Study guide: reading a designed binder against the phosphatase SixA

The surface the binder covers on its target, the bacterial phosphohistidine phosphatase SixA, centres on an exposed, mostly hydrophobic strand. Around it lie a loop bearing a phenylalanine, a patch of lysines, a lone glutamate and the oily end of a helix. The binder is a small protein of 89 residues: one of its strands runs alongside the target's strand, and its first helix lies across the neighbouring helical surface. Structures and outcomes alike are computed predictions; nothing here has been tested in the lab.

Target sequence: MLLYLFRHGVAIDPADPECPPDAERPLTREGIEKTRLAARGLRKLGVKPDLILSSPLVRAIETAEIVARELGWAKEKIHRTAALEPDSDPAELLKELARLKKESVLCAGHAPHLDELIARAVGVRVAFTGLKKAGAACLEFASPASSRGVLLWLLPPKVLRQLEG
Starting binder sequence: RRRRRRISFSARDDDIHFRIEEEDEDGDERRVYQAAFPDYRKYGLPKSVVKEVIRAFLEFAREEGLDGELSDDDRRAAEAFLAEPDDDD

Here is the predicted structure of the unmutated complex.
């Protein structure tokens, strides 16, 4: 399985006195544009997932919708899972992925959960990555729940945007 | 605080690896960025696209002030890889 991890784009600042409840924080205008450009970078890399999963939080869903559009997917084919929520156990997502039997999956999620997932996947006890908003990573597994993954790439959003779609 | 920075590049046949590692002096915060293509043709990537990723990474490192940590040997290897003809040449 190829597993693509995409951290949601820039959302409204939680310290903003007008900030809605955390689950409802939307992407900013700049966050939408930078996410769109980063998704075009994924298209240039030939990213073609069999399935798109997202955290149910608004900022992740909006990110997944932008990515889906740039990759040529219909947004109604995005599947939500609580296993991508910020406070989720990374092991639960890996179990879910193993049950899906897909060749490639793209997940829209959150830090630090995505960094903890990468560490667990490669067999490291302490997170060693700092995935940026609208940044992405790719892992390769023989089996997500029962084998160690290999981190193929982890690209900052600036690198993705520079690839031109 | 200044962050410690390490950058490496290697290219051997279809095995391309670029890695940037940055952590503070205490080791409390770490960032890793990499592009590892152990056989980029296996992933359906033309050589031209891999070269674009490497160019974008070099530019990112330069803009972030990280490129000074790239050894002369690794810099020469990156320049040699980028100068190779594309797959369709």
């Amino acid at each position: 399985m190829l597993l693509y991890l995409f951290r949601h784009g820039v959302a409204i600042d939680p310290a903003d006195p007008e900030c809605p409840p955390d689950a409802e924080r939307p992407l900013t205008r700049e966050g939408i544009e930078k996410t769109r450009l980063a998704a075009r970078g994924l298209r240039k890399l030939g990213v073609k997932p069999d399935l798109i999963l997202s955290s149910p939080l608004v900022r992740a869903i909006e990110t997944a919708e932008i990515v889906a559009r740039e990759l040529g997917w219909a947004k109604e084919k995005i599947h939500r899972t609580a296993a991508l929520e910020p406070d989720s156990d990374p092991a639960e997502l890996l179990k879910e992925l193993a049950r899906l039997k897909k060749e490639s999956v793209l997940c829209a999620g959150h830090a630090p959960h995505l960094d903890e997932l990468i560490a667990r996947a490669v067999g490291v006890r302490v997170a060693f990555t700092g995935l940026k908003k609208a940044g992405a990573a790719c892992l390769e597994f023989a089996s997500p729940a029962s084998s160690r993954g290999v981190l193929l790439w982890l690209l900052p959003p600036k690198v993705l945007r520079q690839l031109e779609g | 605080r200044r962050r410690r920075r390490r950058i490496s590049f290697s290219a051997r046949d279809d095995d391309i690896h670029f890695r940037i590692e940055e952590e503070d002096e205490d080791g409390d915060e770490r960032r890793v960025y990499q592009a590892a293509f152990p056989d980029y043709r296996k992933y359906g990537l033309p050589k031209s696209v891999v070269k674009e990723v490497i160019r974008a990474f070099l530019e990112f490192a330069r803009e972030e002030g990280l490129d000074g940590e790239l050894s002369d040997d690794d810099r020469r290897a990156a320049e040699a890889f980028l100068a190779e003809p594309d797959d369709d040449d």

In the starting model, the binder's third strand (Arg30 to Pro38) lies beside target residues 151 to 155, and its helix (Val49 to Glu64) reaches target Lys44 and residues 155 to 163. Each step below is compared with the template, meaning the best design so far.

Step 1. Is methionine in place of Phe37, with isoleucine in place of Val49 and methionine in place of Phe60, likely to be harmful to binding? Prediction: Yes, likely harmful, by a large margin; the template stays. Phe37, on the strand, packs against target Trp153, but Met37 only grazes it. On the helix, Ile49 makes slight contacts, and Met60 keeps Pro156 and Lys158 but loses Val159. Losing aromatic surface may contribute, though the three replacements cannot be separated.

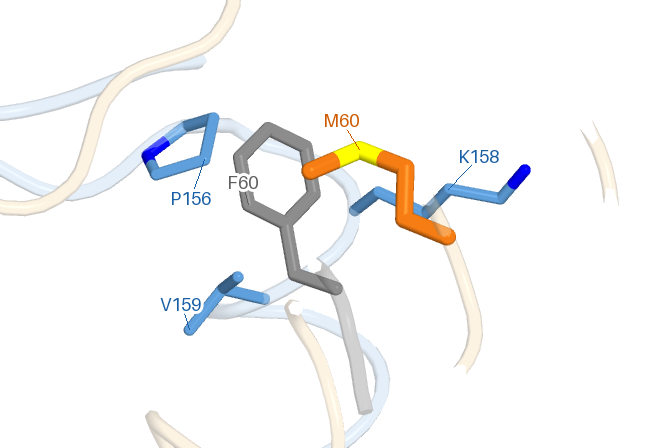
Methionine (orange) in place of the binder's Phe60 (gray), with target residues Pro156, Lys158 and Val159 in blue. Each close-up shows one of several predicted models, with close polar atoms joined by dashes; the description keeps to bonds found in a majority of the models.

Step 2. Would arginine in place of Tyr43 tighten or loosen the grip on the target? Prediction: Tighten it; this becomes the template. In the loop after the strand, Tyr43 packs on target Leu2, Glu140 and Leu152 and hydrogen-bonds to Glu140. Arg43 gives up that packing for a salt bridge with Glu140, taking over from the binder's Lys42. A positive charge facing a negative one probably suits this spot.

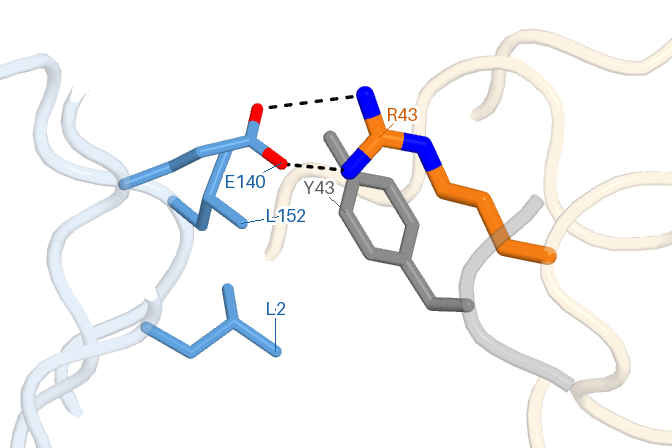
Arginine in place of the binder's Tyr43, with target residues Leu2, Glu140 and Leu152.

Step 3. Could you describe how the variant with tyrosine in place of Gln34, tryptophan in place of Val49 and tyrosine in place of Phe57 fares against the template? Prediction: It fares much worse, and the template stays. Before, the Gln34 side chain hydrogen-bonds to the target backbone at Leu151 and Leu152, Val49 packs on Lys44 and Leu45, and Phe57 packs on Leu155 and Pro156. The model cannot place the variant reliably, so no contacts explain the drop or divide the blame.

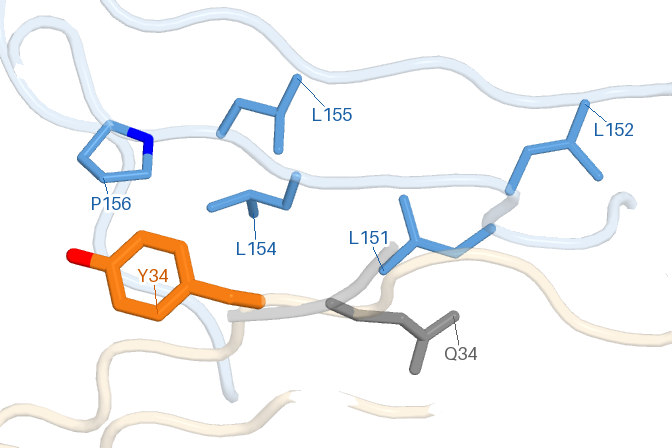
Tyrosine in place of the binder's Gln34, with target residues Leu151, Leu152, Leu154, Leu155 and Pro156.

Step 4. Is glutamine in place of Glu52 likely to be harmful to binding? Prediction: No, likely neutral; the template is unchanged. Glu52, on the helix, has only a faint contact with target Leu163, and Gln52 adds an equally faint one with Lys44. With so little contact either way, a small effect is unsurprising.

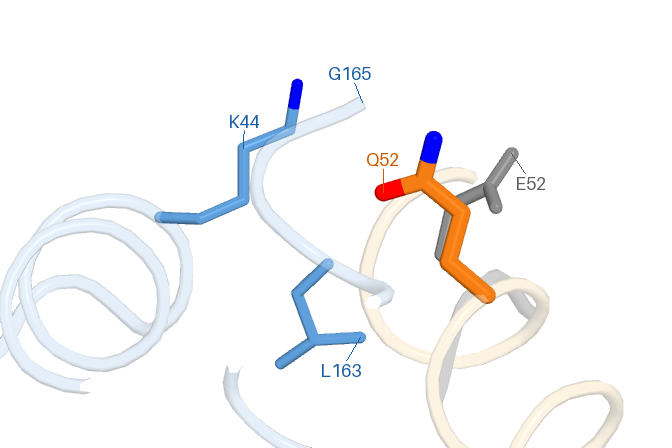
Glutamine in place of the binder's Glu52, with target residues Lys44, Leu163 and Gly165.

Step 5. Would phenylalanine in place of Gln34 tighten or loosen the grip on the target? Prediction: Loosen it, severely; the template stays. The strand's own backbone hydrogen bond with target Leu154 survives, and Phe34 packs on Leu151. What disappears is the side chain's pair of hydrogen bonds to the backbone of Leu151 and Leu152. Phenylalanine's side chain cannot form such bonds, which probably matters here.

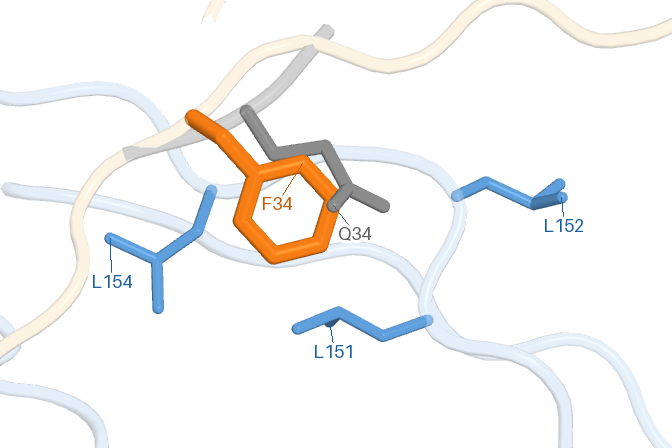
Phenylalanine in place of the binder's Gln34, with target residues Leu151, Leu152 and Leu154.

Step 6. How does the variant with arginine in place of Ala35 fare against the target compared with the template? Prediction: It fares much worse, and is not carried forward. Ala35 sits on the strand, lightly touching target Leu152, Trp153 and Leu155. The variant has no reliable modelled placement, so its contacts cannot be read. A long, charged side chain is plausibly a poor fit among these hydrophobic neighbours.

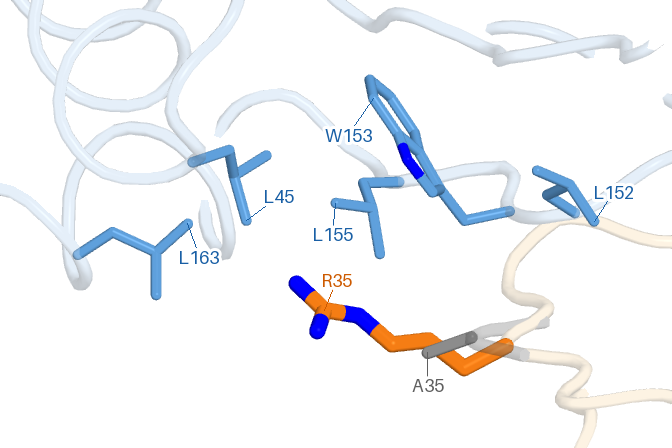
Arginine in place of the binder's Ala35, with target residues Leu45, Leu152, Trp153, Leu155 and Leu163.

Step 7. Is phenylalanine in place of Gln34, with glutamine in place of the binder's Leu45 and aspartate in place of Glu59, likely to be harmful? Prediction: Yes, likely very harmful; the template stays. Phe34 packs on target Leu151 and Leu154 but again lacks the side-chain hydrogen bonds. Gln45 loses the binder loop's contact with target Leu45, while Asp59 still only brushes Gln162. Val32 also lets go of target Phe128. Phe34 alone already does badly, so the other two replacements' shares are unknown.

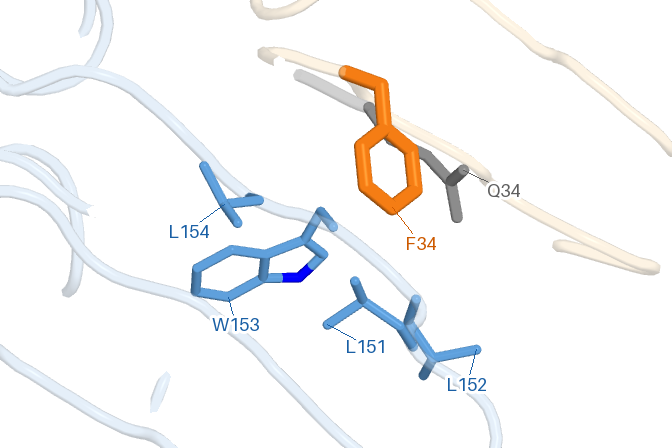
Phenylalanine in place of the binder's Gln34, with target residues Leu151, Leu152, Trp153 and Leu154.

Step 8. Would arginine in place of Glu63 tighten or loosen the grip? Prediction: Loosen it; the template stays. Near the end of the helix, Glu63 forms a salt bridge with target Lys158. Arg63 has no steady contact, probably because two positive charges repel.

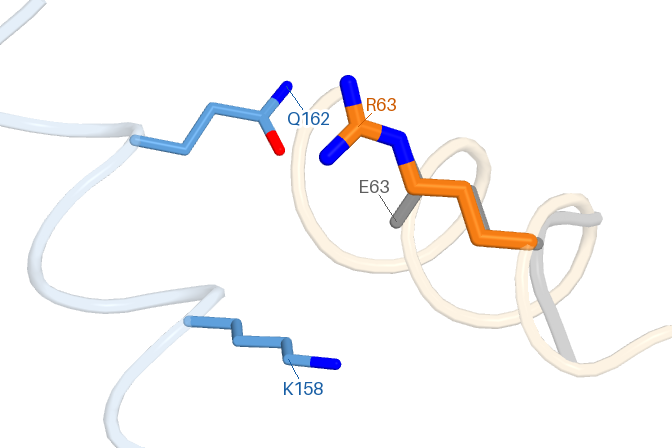
Arginine in place of the binder's Glu63, with target residues Lys158 and Gln162.

Step 9. How does tryptophan in place of Tyr33 compare with the template? Prediction: It fares about equally, and the template is kept. On the strand, Tyr33 packs on target Leu154 and Pro156; Trp33 keeps only Pro156. Both side chains are large and aromatic, which may be why little changes.

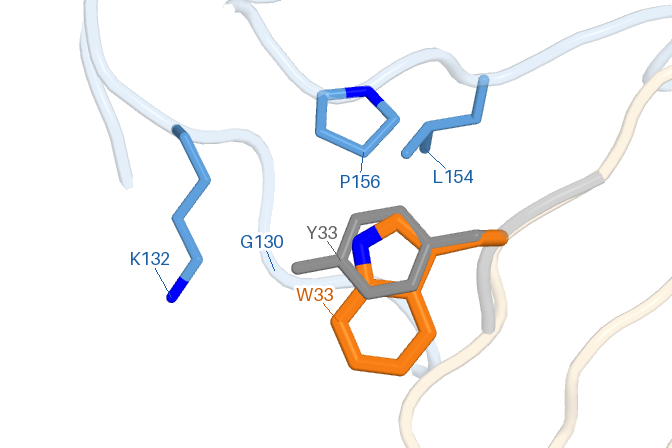
Tryptophan in place of the binder's Tyr33, with target residues Gly130, Lys132, Leu154 and Pro156.

Step 10. Is isoleucine in place of Arg31, with tyrosine in place of Val53 and methionine in place of Phe60, likely to be harmful? Prediction: Yes, likely harmful, and strongly so; the template stays. Arg31 lies near target Lys132, a like charge, while the helix's Val53 packs on Leu163 and Phe60 on Pro156 and Val159. The variant's placement is too uncertain to show what replaces these contacts, or which replacement does the damage.

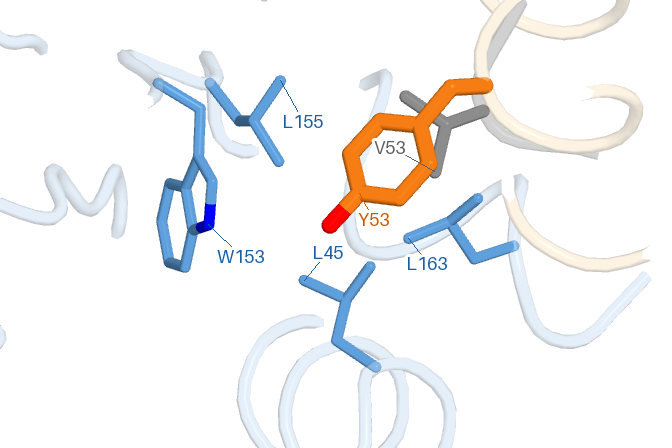
Tyrosine in place of the binder's Val53, with target residues Leu45, Trp153, Leu155 and Leu163.

Step 11. Would tyrosine in place of Arg31, asparagine in place of Arg43 and histidine in place of Ala56 tighten or loosen the grip? Prediction: Loosen it, by a wide margin; the template stays. Tyr31 merely grazes target Gly130, and Asn43 loses the salt bridge with Glu140, as expected of an uncharged side chain. On the helix, His56 trades packing on Val159 for Leu163 and gains a side-chain hydrogen bond to the backbone of Gln162. The blame cannot be divided.

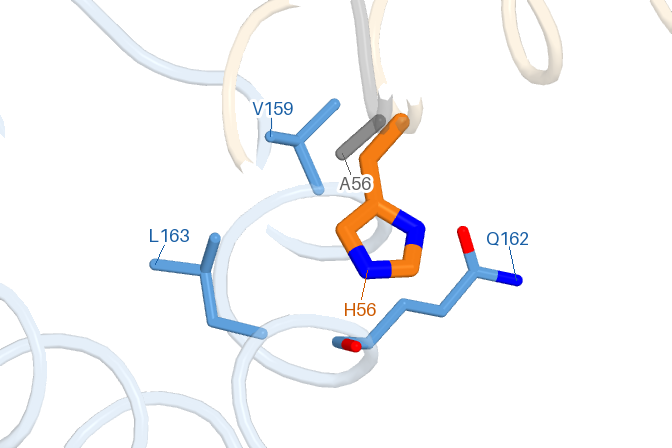
Histidine in place of the binder's Ala56, with target residues Val159, Gln162 and Leu163.

Step 12. How does the variant with valine in place of Ile16, aspartate in place of Ala36 and lysine in place of Glu52 fare against the template? Prediction: It fares better, and becomes the template. Residue 16 touches nothing on the target before or after, and Asp36 keeps Ala36's packing on, and backbone hydrogen bond with, target Leu152. Lys52 packs on Leu163 and its side chain hydrogen-bonds to the backbone of Gly165. That new contact may help, but no variant isolates it.

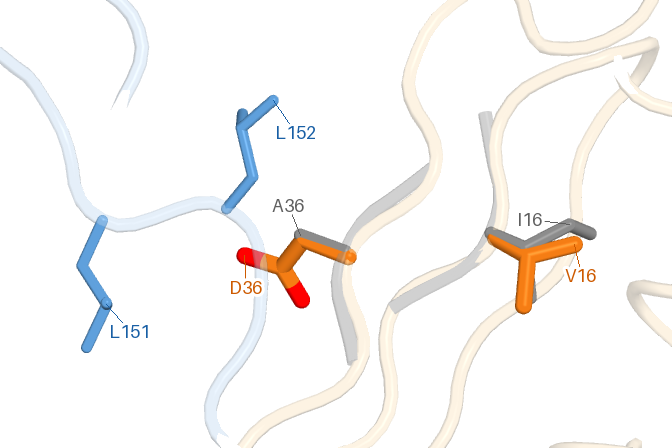
Aspartate in place of the binder's Ala36 and valine in place of its Ile16, with target residues Leu151 and Leu152.

Step 13. Is methionine in place of Phe57 likely to be harmful to binding? Prediction: No, likely beneficial; it joins the template. On the helix, Phe57 packs on target Leu155, Pro156 and Val159, and Met57 keeps all but Pro156. Methionine remains hydrophobic, which fits the surroundings, but the contacts do not explain the improvement.

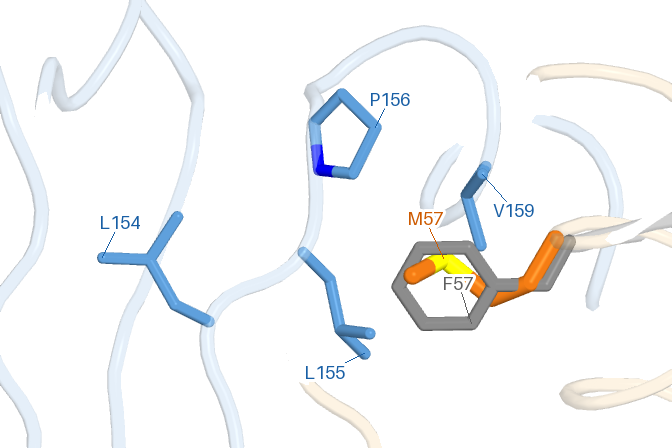
Methionine in place of the binder's Phe57, with target residues Leu154, Leu155, Pro156 and Val159.

Step 14. Would alanine in place of His17 tighten or loosen the grip? Prediction: Neither, likely; the template stays. This residue, on the binder's second strand, has no steady target contact before or after, so there is little to disturb.

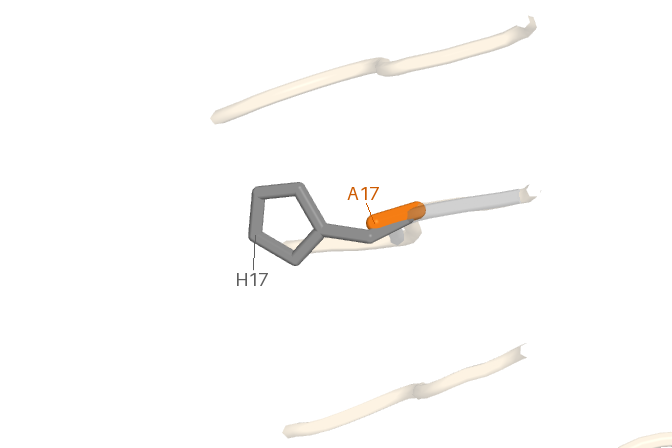
Alanine in place of the binder's His17, with no target residue close enough to be drawn.

Step 15. How does tryptophan in place of Val49 fare against the template? Prediction: It fares worse, and the template stays. Near the start of the helix, Val49 packs on target Lys44 and Leu45; Trp49 keeps only Lys44. The larger side chain perhaps fits less well here.

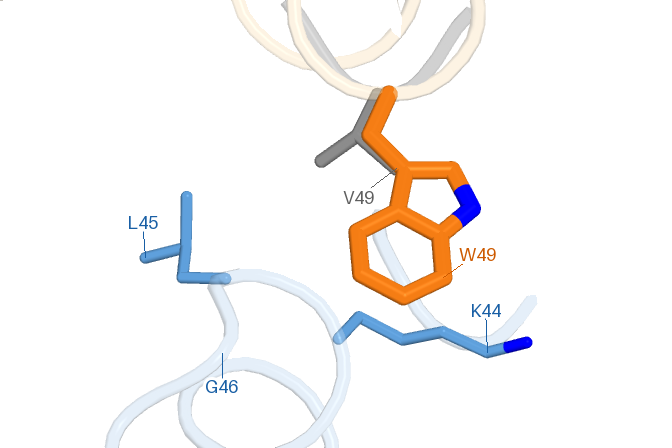
Tryptophan in place of the binder's Val49, with target residues Lys44, Leu45 and Gly46.

Step 16. Is serine in place of Glu59 likely to be harmful? Prediction: No, likely neutral; the template stays. In the current model, this helix position has no steady contact with the target with either side chain, which is consistent with the small effect.

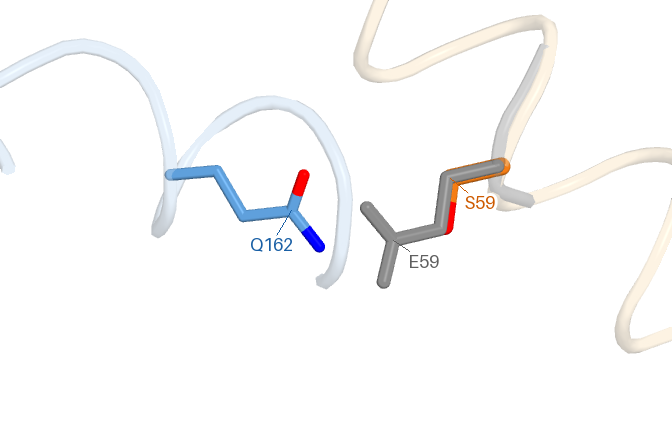
Serine in place of the binder's Glu59, with target residue Gln162.

Step 17. Would histidine in place of Gln34 tighten or loosen the grip? Prediction: Loosen it; the template stays. His34 packs on target Leu151 and Trp153 and keeps the strand's backbone hydrogen bond with Leu154, but the side chain's hydrogen bonds to the target backbone vanish. Histidine is polar, yet it does not replace them in the model, a likely part of the loss.

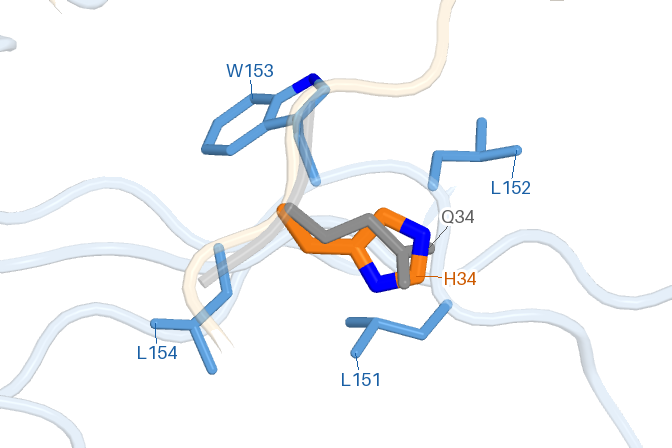
Histidine in place of the binder's Gln34, with target residues Leu151, Leu152, Trp153 and Leu154.

Step 18. How does tryptophan in place of Val32 fare against the template? Prediction: It fares about equally, and the template is kept. On the strand, Trp32 packs on target Phe128 and Thr129 but loses Val32's backbone hydrogen bond with Phe128. Extra aromatic surface may roughly offset that loss.

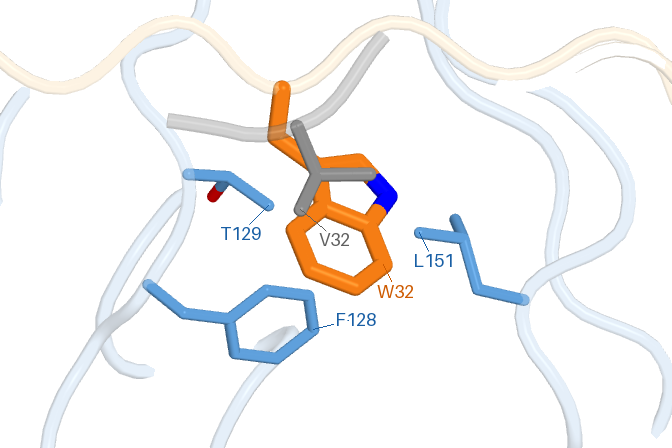
Tryptophan in place of the binder's Val32, with target residues Phe128, Thr129 and Leu151.

The best design overall is therefore the template from step 13, carrying Arg43, Val16, Asp36, Lys52 and Met57. It is predicted to be far better than the start, with a confidently modelled interface.

Final binder sequence: RRRRRRISFSARDDDVHFRIEEEDEDGDERRVYQADFPDYRKRGLPKSVVKKVIRAMLEFAREEGLDGELSDDDRRAAEAFLAEPDDDD

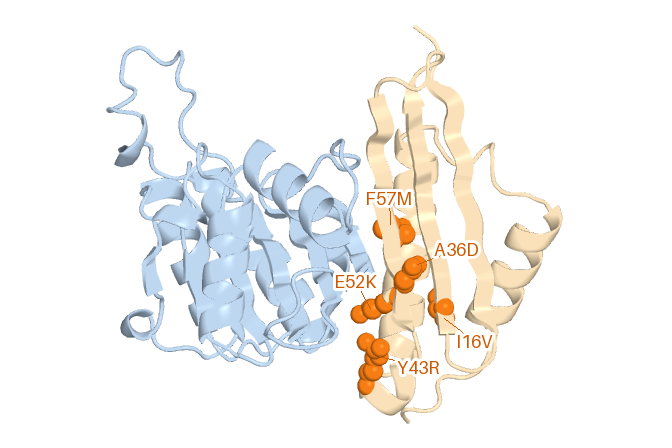
The whole final complex, with the target in pale blue, the binder in pale orange, and side chains that differ from the start as orange spheres.

What does this target want from a binder? The predictions favor a strand laid along target residues 151 to 155, with glutamine at binder position 34: phenylalanine and histidine there both lose its side-chain hydrogen bonds and score as losses. Position 35 is best kept small, since arginine does badly. Positions 32 and 33 accept tryptophan about as well as the valine and tyrosine already there.

Charge should complement the target: arginine at 43 faces Glu140, and glutamate at 63 faces Lys158. Lysine at 52 looks promising, but it arrived with two other replacements. On the helix, the predictions favor valine over tryptophan at 49 and methionine over phenylalanine at 57. Phenylalanine at 37 and 60 is worth keeping for its hydrophobic contacts, though methionine was tried there only in combinations. Positions 17 and 59, without steady contacts in the final model, look free to vary. Above all, avoid placing like charge against Lys158, or giving up the hydrogen bonds of Gln34 for extra bulk.